Target, a copper-binding protein from unclassified Rhodospirillales: MAAPSPMSSMGAGHEMRHAGEMQMAHEGHVHAQASGTVNSVDAGAHKVNISHGAIKDLGWPPMTMDFPVAPAVNLKSIKPGSRVNFMLEKGDDGMPVIQSISPTRAGG

Starting binder, a nanobody numbered sequentially along its chain: EVQLVESGGGLVQAGGSLRLSCAASGSISSILMMGWYRQAPGKQRVVVASISYGGVIDYSNSVKGRFTISRDNAKNTVYLQMNSLKPEDTAVYYCWLFSFSSTRYWGQGTQVTVSS

Modelled complex:
């Protein structure tokens, strides 16, 4: 049984910010490589805060941002202060999600 | 406290055109992306078009060549020009905004109905 999301639960009338996620069909999309410094990790919410350089493939300037992380990504090796490379993919809702993340100074 | 107000929806014959507008108001110092998604009855919501801070534009394949997104940065307003409309474009169209603080906002939606 497919479990379609209750897309209609949003209804009309949202004039305020909404931080929740909506489920959408995945269609394979734009992805971008990026690098930055991890400021915090919230493994329970599956989110990381990163100060990153410009991401030209998205048209994004250098900034600090919370990124959702795909469920399969293991965050245990990622600590505050880590420099990382990461890959973003826009979902069907247009929101970028980290699909891979790793420290930039592998095994010197 | 960002509010998004859509306008421009309505009933139009196939082959016709509509122009949607979405004005963002409130504390809008940090817009990273704006765009449109749509939801047809019984279907999942899908992104139609988006435009980023740096001007990178994306369209879904179903609307490329027919729809054009544009933005007026001075007014924090995004537009969707919809040409060559088809019955399959019938949906509620929602403006959305993604802020630098990772907060997503969307409007109430505006109905677009394309009759054959």

The site ran from target L58 through the G59–P61 loop into the M63–D66 strand, and took in a second stretch bearing K90, D93, M95 and P96. Binder L32, M33 and F98 gathered around target W60, while CDR2 made hydrogen bonds to the backbone of target L58 and G59. Salt bridges joined binder D58 to target K90 and binder R104 to target D93. All structures and effects on binding described here came from computational prediction, not from laboratory measurement.

Round 1 tried S50R/Y53W in CDR2, where S50 only grazed target K90 and Y53 rested on target P61. Predicted affinity fell sharply. The variant could not be placed reliably on the target, so its contacts were unknown. An arginine near a lysine may have caused repulsion, though the bulkier tryptophan could also have contributed.

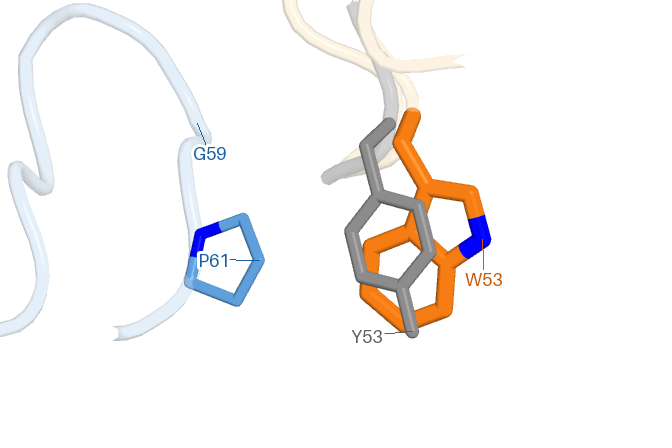
Y53W overlaid on the earlier pose near target G59 and P61, with the old side chain gray, the new one orange and target residues blue. Dashes in these pictures mark polar contacts in a single prediction; the discussion ignores those that don't recur across predictions.

Round 2 made S52R/Y53T, replacing a serine that hydrogen-bonded to the backbone of target L58 and the ring that lay on target P61. Predicted affinity was far lower, and no dependable binding arrangement emerged. Arginine may have been too long for a position so near the target's backbone, and threonine offered less surface to the proline.

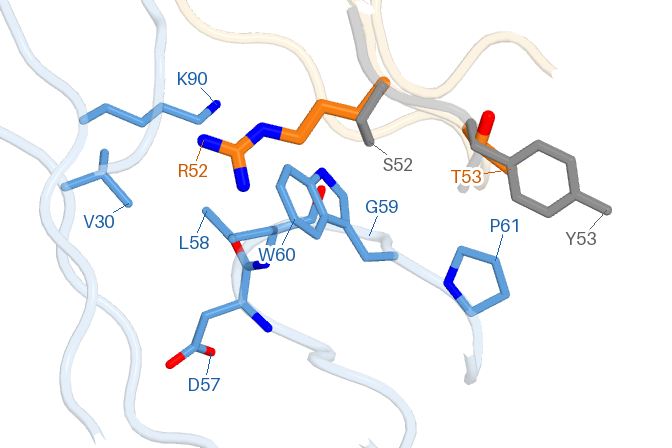
S52R/Y53T overlaid on the earlier pose, with target D57 through P61 and K90.

In round 3, L32I/S102R altered a CDR1 leucine touching target W60, M63 and M65, and a CDR3 serine that lay against target D66 and bonded to its backbone. Predicted affinity was essentially unchanged, so the starting design remained the current lead. In a shifted pose, I32 touched target W60, P61 and M63, while R102 met target M65 and formed a salt bridge with D66. The pair seemed to trade old contacts for others of similar worth.

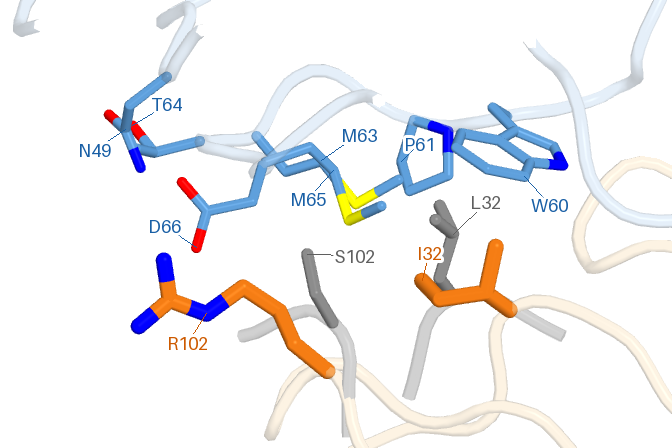
L32I/S102R beside target W60, P61 and M63 through D66.

Round 4 combined M33Q/S102V. Binder M33 had packed against target W60 and K90, and S102 had bonded to the backbone of target D66. The pair was expected to hurt, and it left the binder's placement uncertain. A polar amide beside the target's tryptophan and the loss of the serine hydroxyl were both plausible costs.

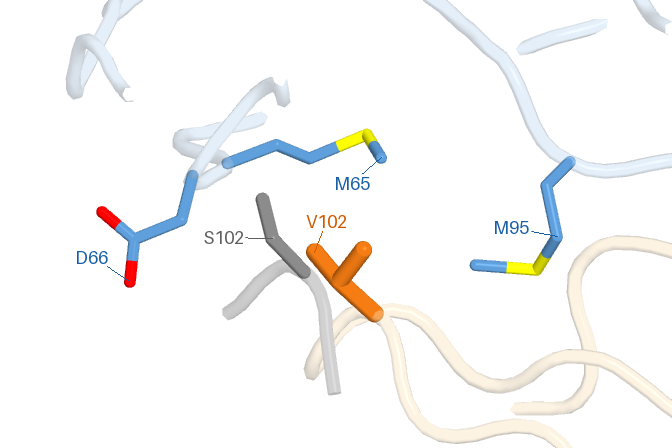
S102V near target M65, D66 and M95.

Round 5 introduced L32Y/S52Q, at the leucine on target W60, M63 and M65 and the serine bonded to target L58. Predicted affinity fell steeply, with no trustworthy pose to inspect. Both replacements were larger than the originals, which suggested crowding at one or both positions.

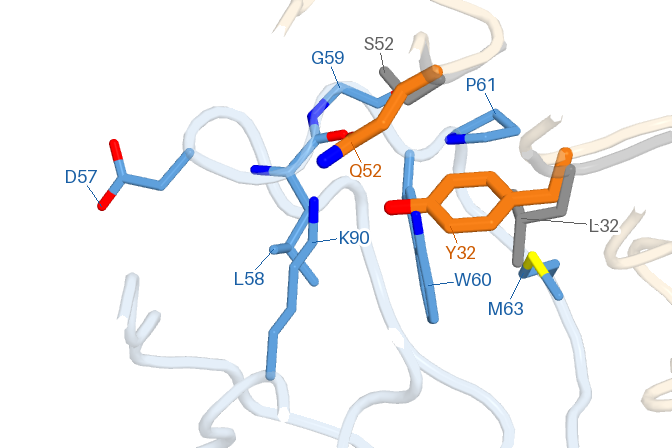
L32Y/S52Q overlaid on the earlier pose, with target L58, G59, W60, P61 and M63.

Round 6 made the single change S50D, at the serine just within reach of target K90. Predicted affinity rose, and the variant became the current lead. The pose adjusted, and D50 formed a salt bridge with that lysine. Matching the target's positive charge was the likely benefit, consistent with the poor showing of the variant that had arginine here.

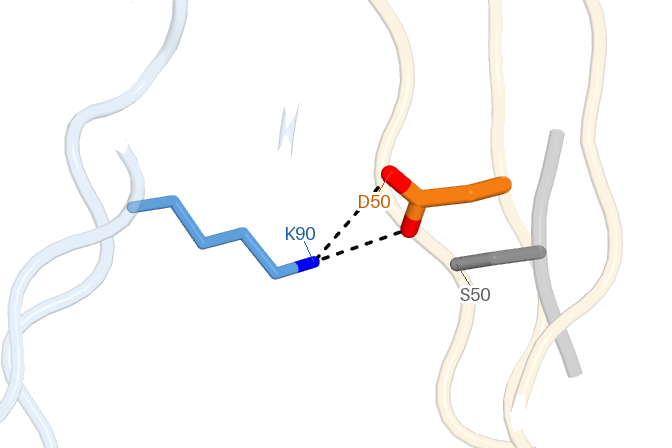
S50D beside target K90.

Round 7 tested T103H/R104M in CDR3. In the current lead, T103 had no stable contact, while R104 bonded to the backbone of target D93 and lay on M95. Predicted affinity was much lower. H103 found no partner and M104 only brushed those two target residues, although the shifted pose let binder S102 bond to the backbone of target D66. Losing the contacts at position 104 was the likelier cause, since methionine cannot replace arginine as a hydrogen-bond donor.

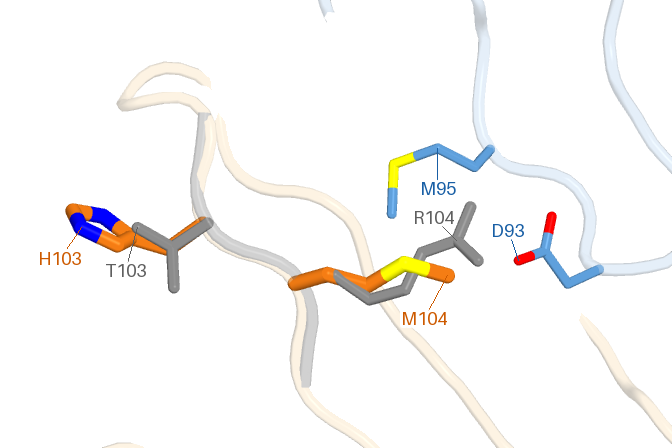
T103H/R104M near target D93 and M95, with the old binder overlaid on the new pose.

Round 8 paired L32I/V56T. Binder L32 then touched target W60 and M63, and V56 in CDR2 lay along target D57, L58 and G59. Predicted affinity fell. I32 kept both partners, but T56 retained only target L58, and the binder moved, losing the bridge from its D58 to target K90. The contacts pointed to the more polar threonine, though it was never tested alone.

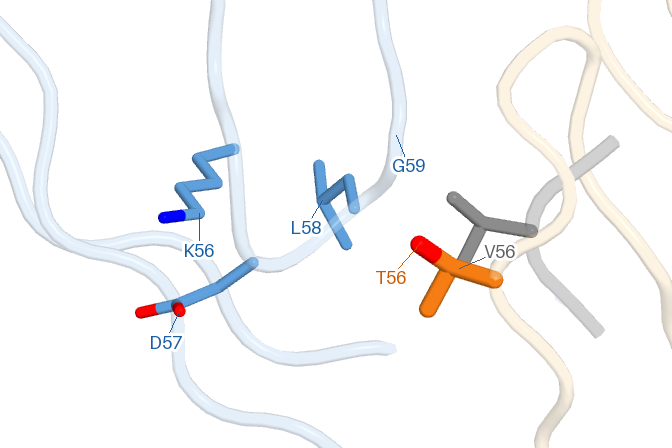
V56T alongside target K56 through G59.

In round 9, Y59G/Y105H replaced two tyrosines: Y59 in CDR2 had no lasting contact, and Y105 in CDR3 touched target H14. These changes were expected to hurt. The pose moved, and neither new residue held on to the target. The lost histidine contact may have mattered, or glycine may have loosened the support for CDR2.

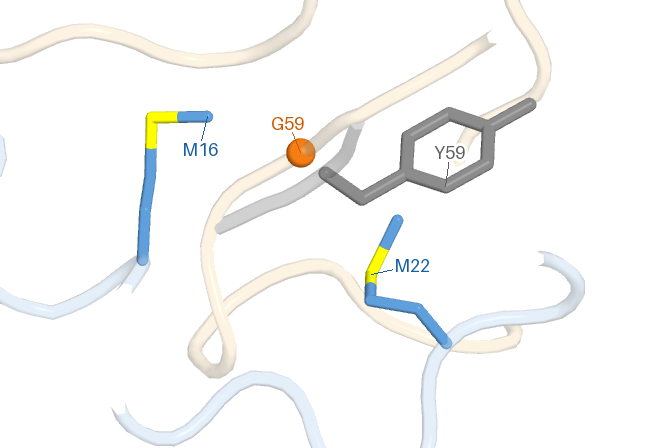
Y59G with target M16 and M22, the old binder overlaid on the new pose.

Round 10 brought M34T/G54Y. M34 in CDR1 had no regular target partner, while G54 in CDR2 shared a backbone-to-backbone hydrogen bond with target G59. Predicted affinity was higher, and both changes joined S50D in the current lead. In the adjusted pose, Y54 kept that bond and also packed against target G59, W60 and P61, a surface well suited to a flat ring. T34 made no steady contact, so the tyrosine was the more evident explanation, though an indirect effect of the threonine remained possible.

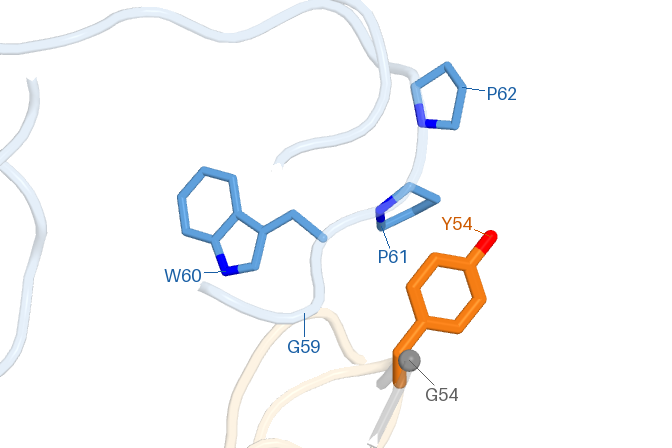
G54Y beside target G59, W60, P61 and P62.

Round 11 made F98L/R104Y in CDR3. F98 lay on target M65 and M95, while R104 formed a salt bridge with target D93 and touched M95. Predicted affinity rose, and the pair was carried forward. L98 kept both methionines and reached target W60, while Y104 bonded to the backbone of target D93 and packed against D93 and M95. As the binder shifted, its framework R45 met target D92, its V47 moved from target D93 to D92, and its W96 bonded to the target D93 backbone. This broader fit apparently outweighed the lost salt bridge, but neither change could be credited alone.

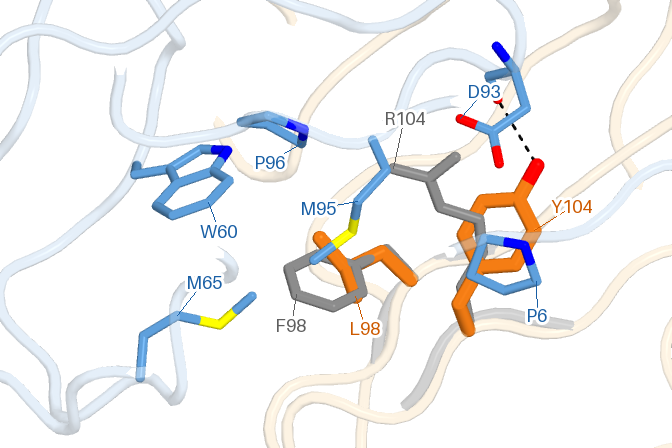
F98L/R104Y among target W60, M65, D93 and M95, with the old binder overlaid on the new pose.

Round 12 tried L32M/F100P, where L32 contacted target W60 and M63, and F100 in CDR3 covered target P61 and M63. Predicted affinity fell far below that of the current lead, and the complex could not be modelled with confidence. Proline removed an aromatic face and may have distorted CDR3, while the more flexible methionine could have added to the cost.

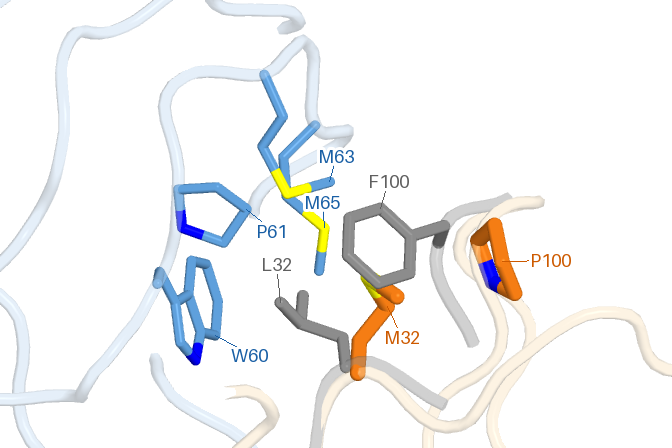
L32M/F100P overlaid on the earlier pose, with target W60, P61, M63 and M65.

Round 13 combined S52K/Y104F. S52 by then bonded to the backbone of target L58 and G59, and Y104 bonded to target D93 while touching M95. The pair was expected to hurt badly, and it gave no reliable pose. Phenylalanine lacked the tyrosine's hydrogen-bonding hydroxyl, and lysine was another long residue at position 52. Arginine, glutamine and lysine there had all accompanied large losses, suggesting limited room, although each came with a second change.

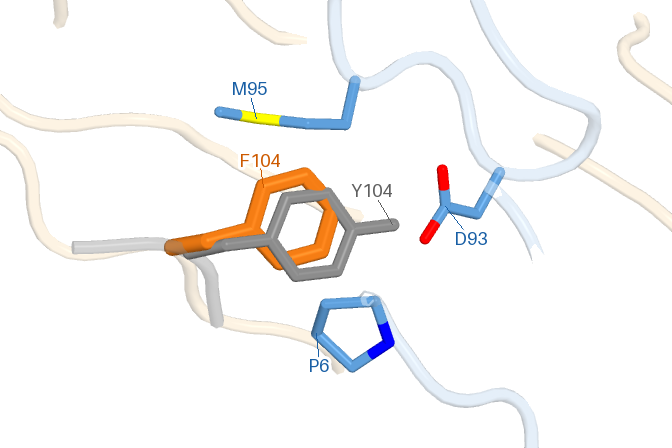
Y104F overlaid on the earlier pose near target P6, D93 and M95.

Round 14 made only S101G, at a CDR3 serine with no persistent target contact. Predicted affinity was lower. The pose shifted and glycine found no partner either, so contacts did not explain the result. Added flexibility between binder F100 and S102 was one possibility.

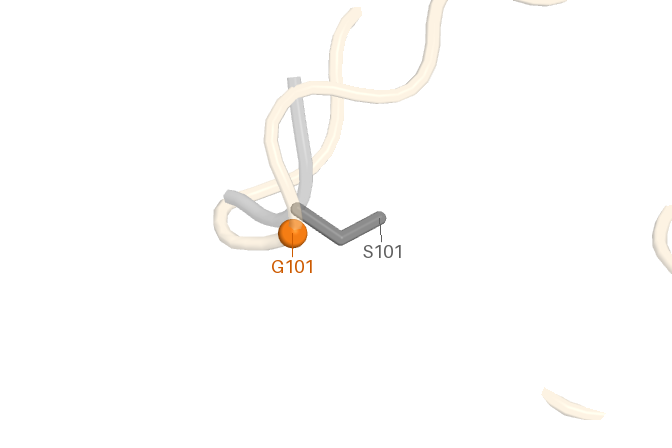
S101G, with no target residue close enough to be drawn.

In round 15, L98I/Y104A altered the leucine on target W60, M65 and M95 and the tyrosine on target D93 and M95. Predicted affinity fell a long way. I98 no longer reached target W60, and A104 lost the hydrogen bond and scarcely met target M95. Binder V47 regained target D93, but binder R45 and S102 stopped packing against target D92 and D66, respectively. Removing the ring and moving the side-chain branch at 98 probably undid much of the close fit around CDR3.

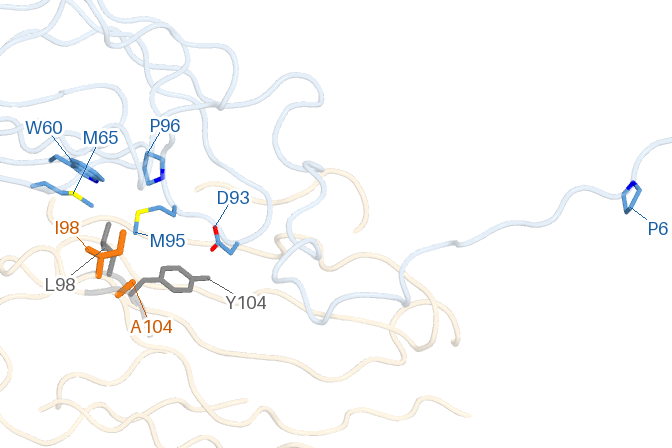
L98I/Y104A among target W60, M65, D93 and M95.

Round 16 tested V56S/F100Y, at the valine on target L58 and G59 and the phenylalanine on target P61 and M63. Predicted affinity was far lower, with no convincing placement of the binder. Each change brought a hydroxyl to a largely nonpolar contact, where shedding water may have been costly. That reading also fitted the earlier loss with threonine at 56.

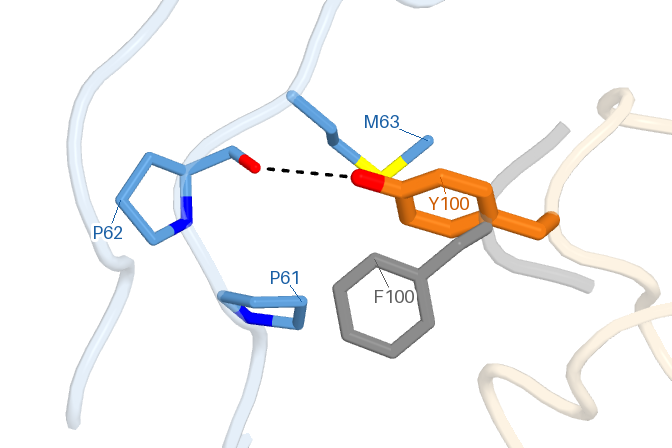
F100Y near target P61, P62 and M63.

Round 17 made M33E/Y54G. M33 then lay against target W60 and P96, and Y54 covered target G59, W60 and P61. Predicted affinity fell markedly. E33 formed a salt bridge with target K90 and G54 kept the backbone bond to target G59, but both positions lost their packing. Also gone were binder Y37's contact with target D93, binder S52's bond to target G59 and binder D58's bridge to target K90. Another acid at that lysine seemed a poor exchange for the cover around target W60.

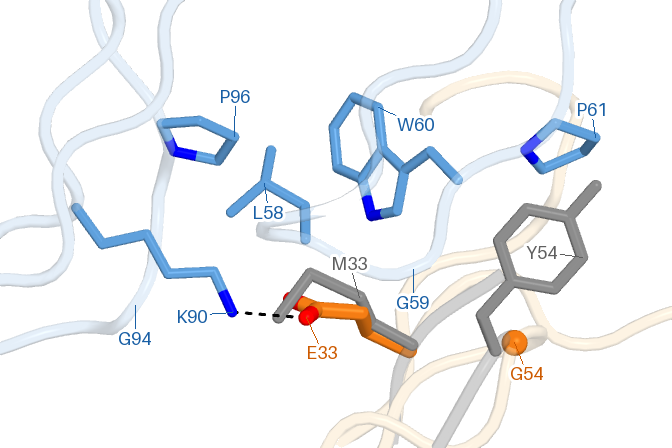
M33E/Y54G with target G59, W60, P61, K90 and P96.

The best design was the one from round 11, carrying M34T/S50D/G54Y/F98L/R104Y, with a confidently modelled interface and far higher predicted affinity than the start: EVQLVESGGGLVQAGGSLRLSCAASGSISSILMTGWYRQAPGKQRVVVADISYYGVIDYSNSVKGRFTISRDNAKNTVYLQMNSLKPEDTAVYYCWLLSFSSTYYWGQGTQVTVSS

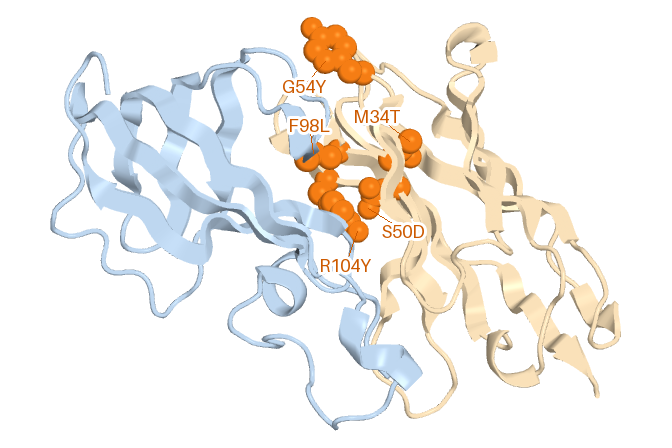
The whole final complex, with the target pale blue, the binder pale orange and side chains that differ from the start as orange spheres.

Overall, the predictions favored nonpolar cover over target W60, P61 and the nearby methionines, supplied by binder L32, M33, L98 and F100, with tyrosines at 53 and 54 along the target's loop. Beside target L58 and G59, they favored a small hydrogen-bonding serine at binder position 52 and a valine at 56. Target K90 was best served by binder D50 and D58, and S50D was the only gain traced to a single change. Around target D92, D93 and M95, the preferred design had tyrosine at 104, able both to pack and to donate a hydrogen bond, supported by binder W96 and framework Y37, R45 and V47.

The predictions disfavored binders with a positive charge at 50, long side chains at 52, polar replacements at 33 or 56, proline or tyrosine at 100, glycine at 101, or a side chain at 104 unable to donate a hydrogen bond. Apart from glycine at 101, these cautions rested on paired changes and so remained inferences about the individual positions.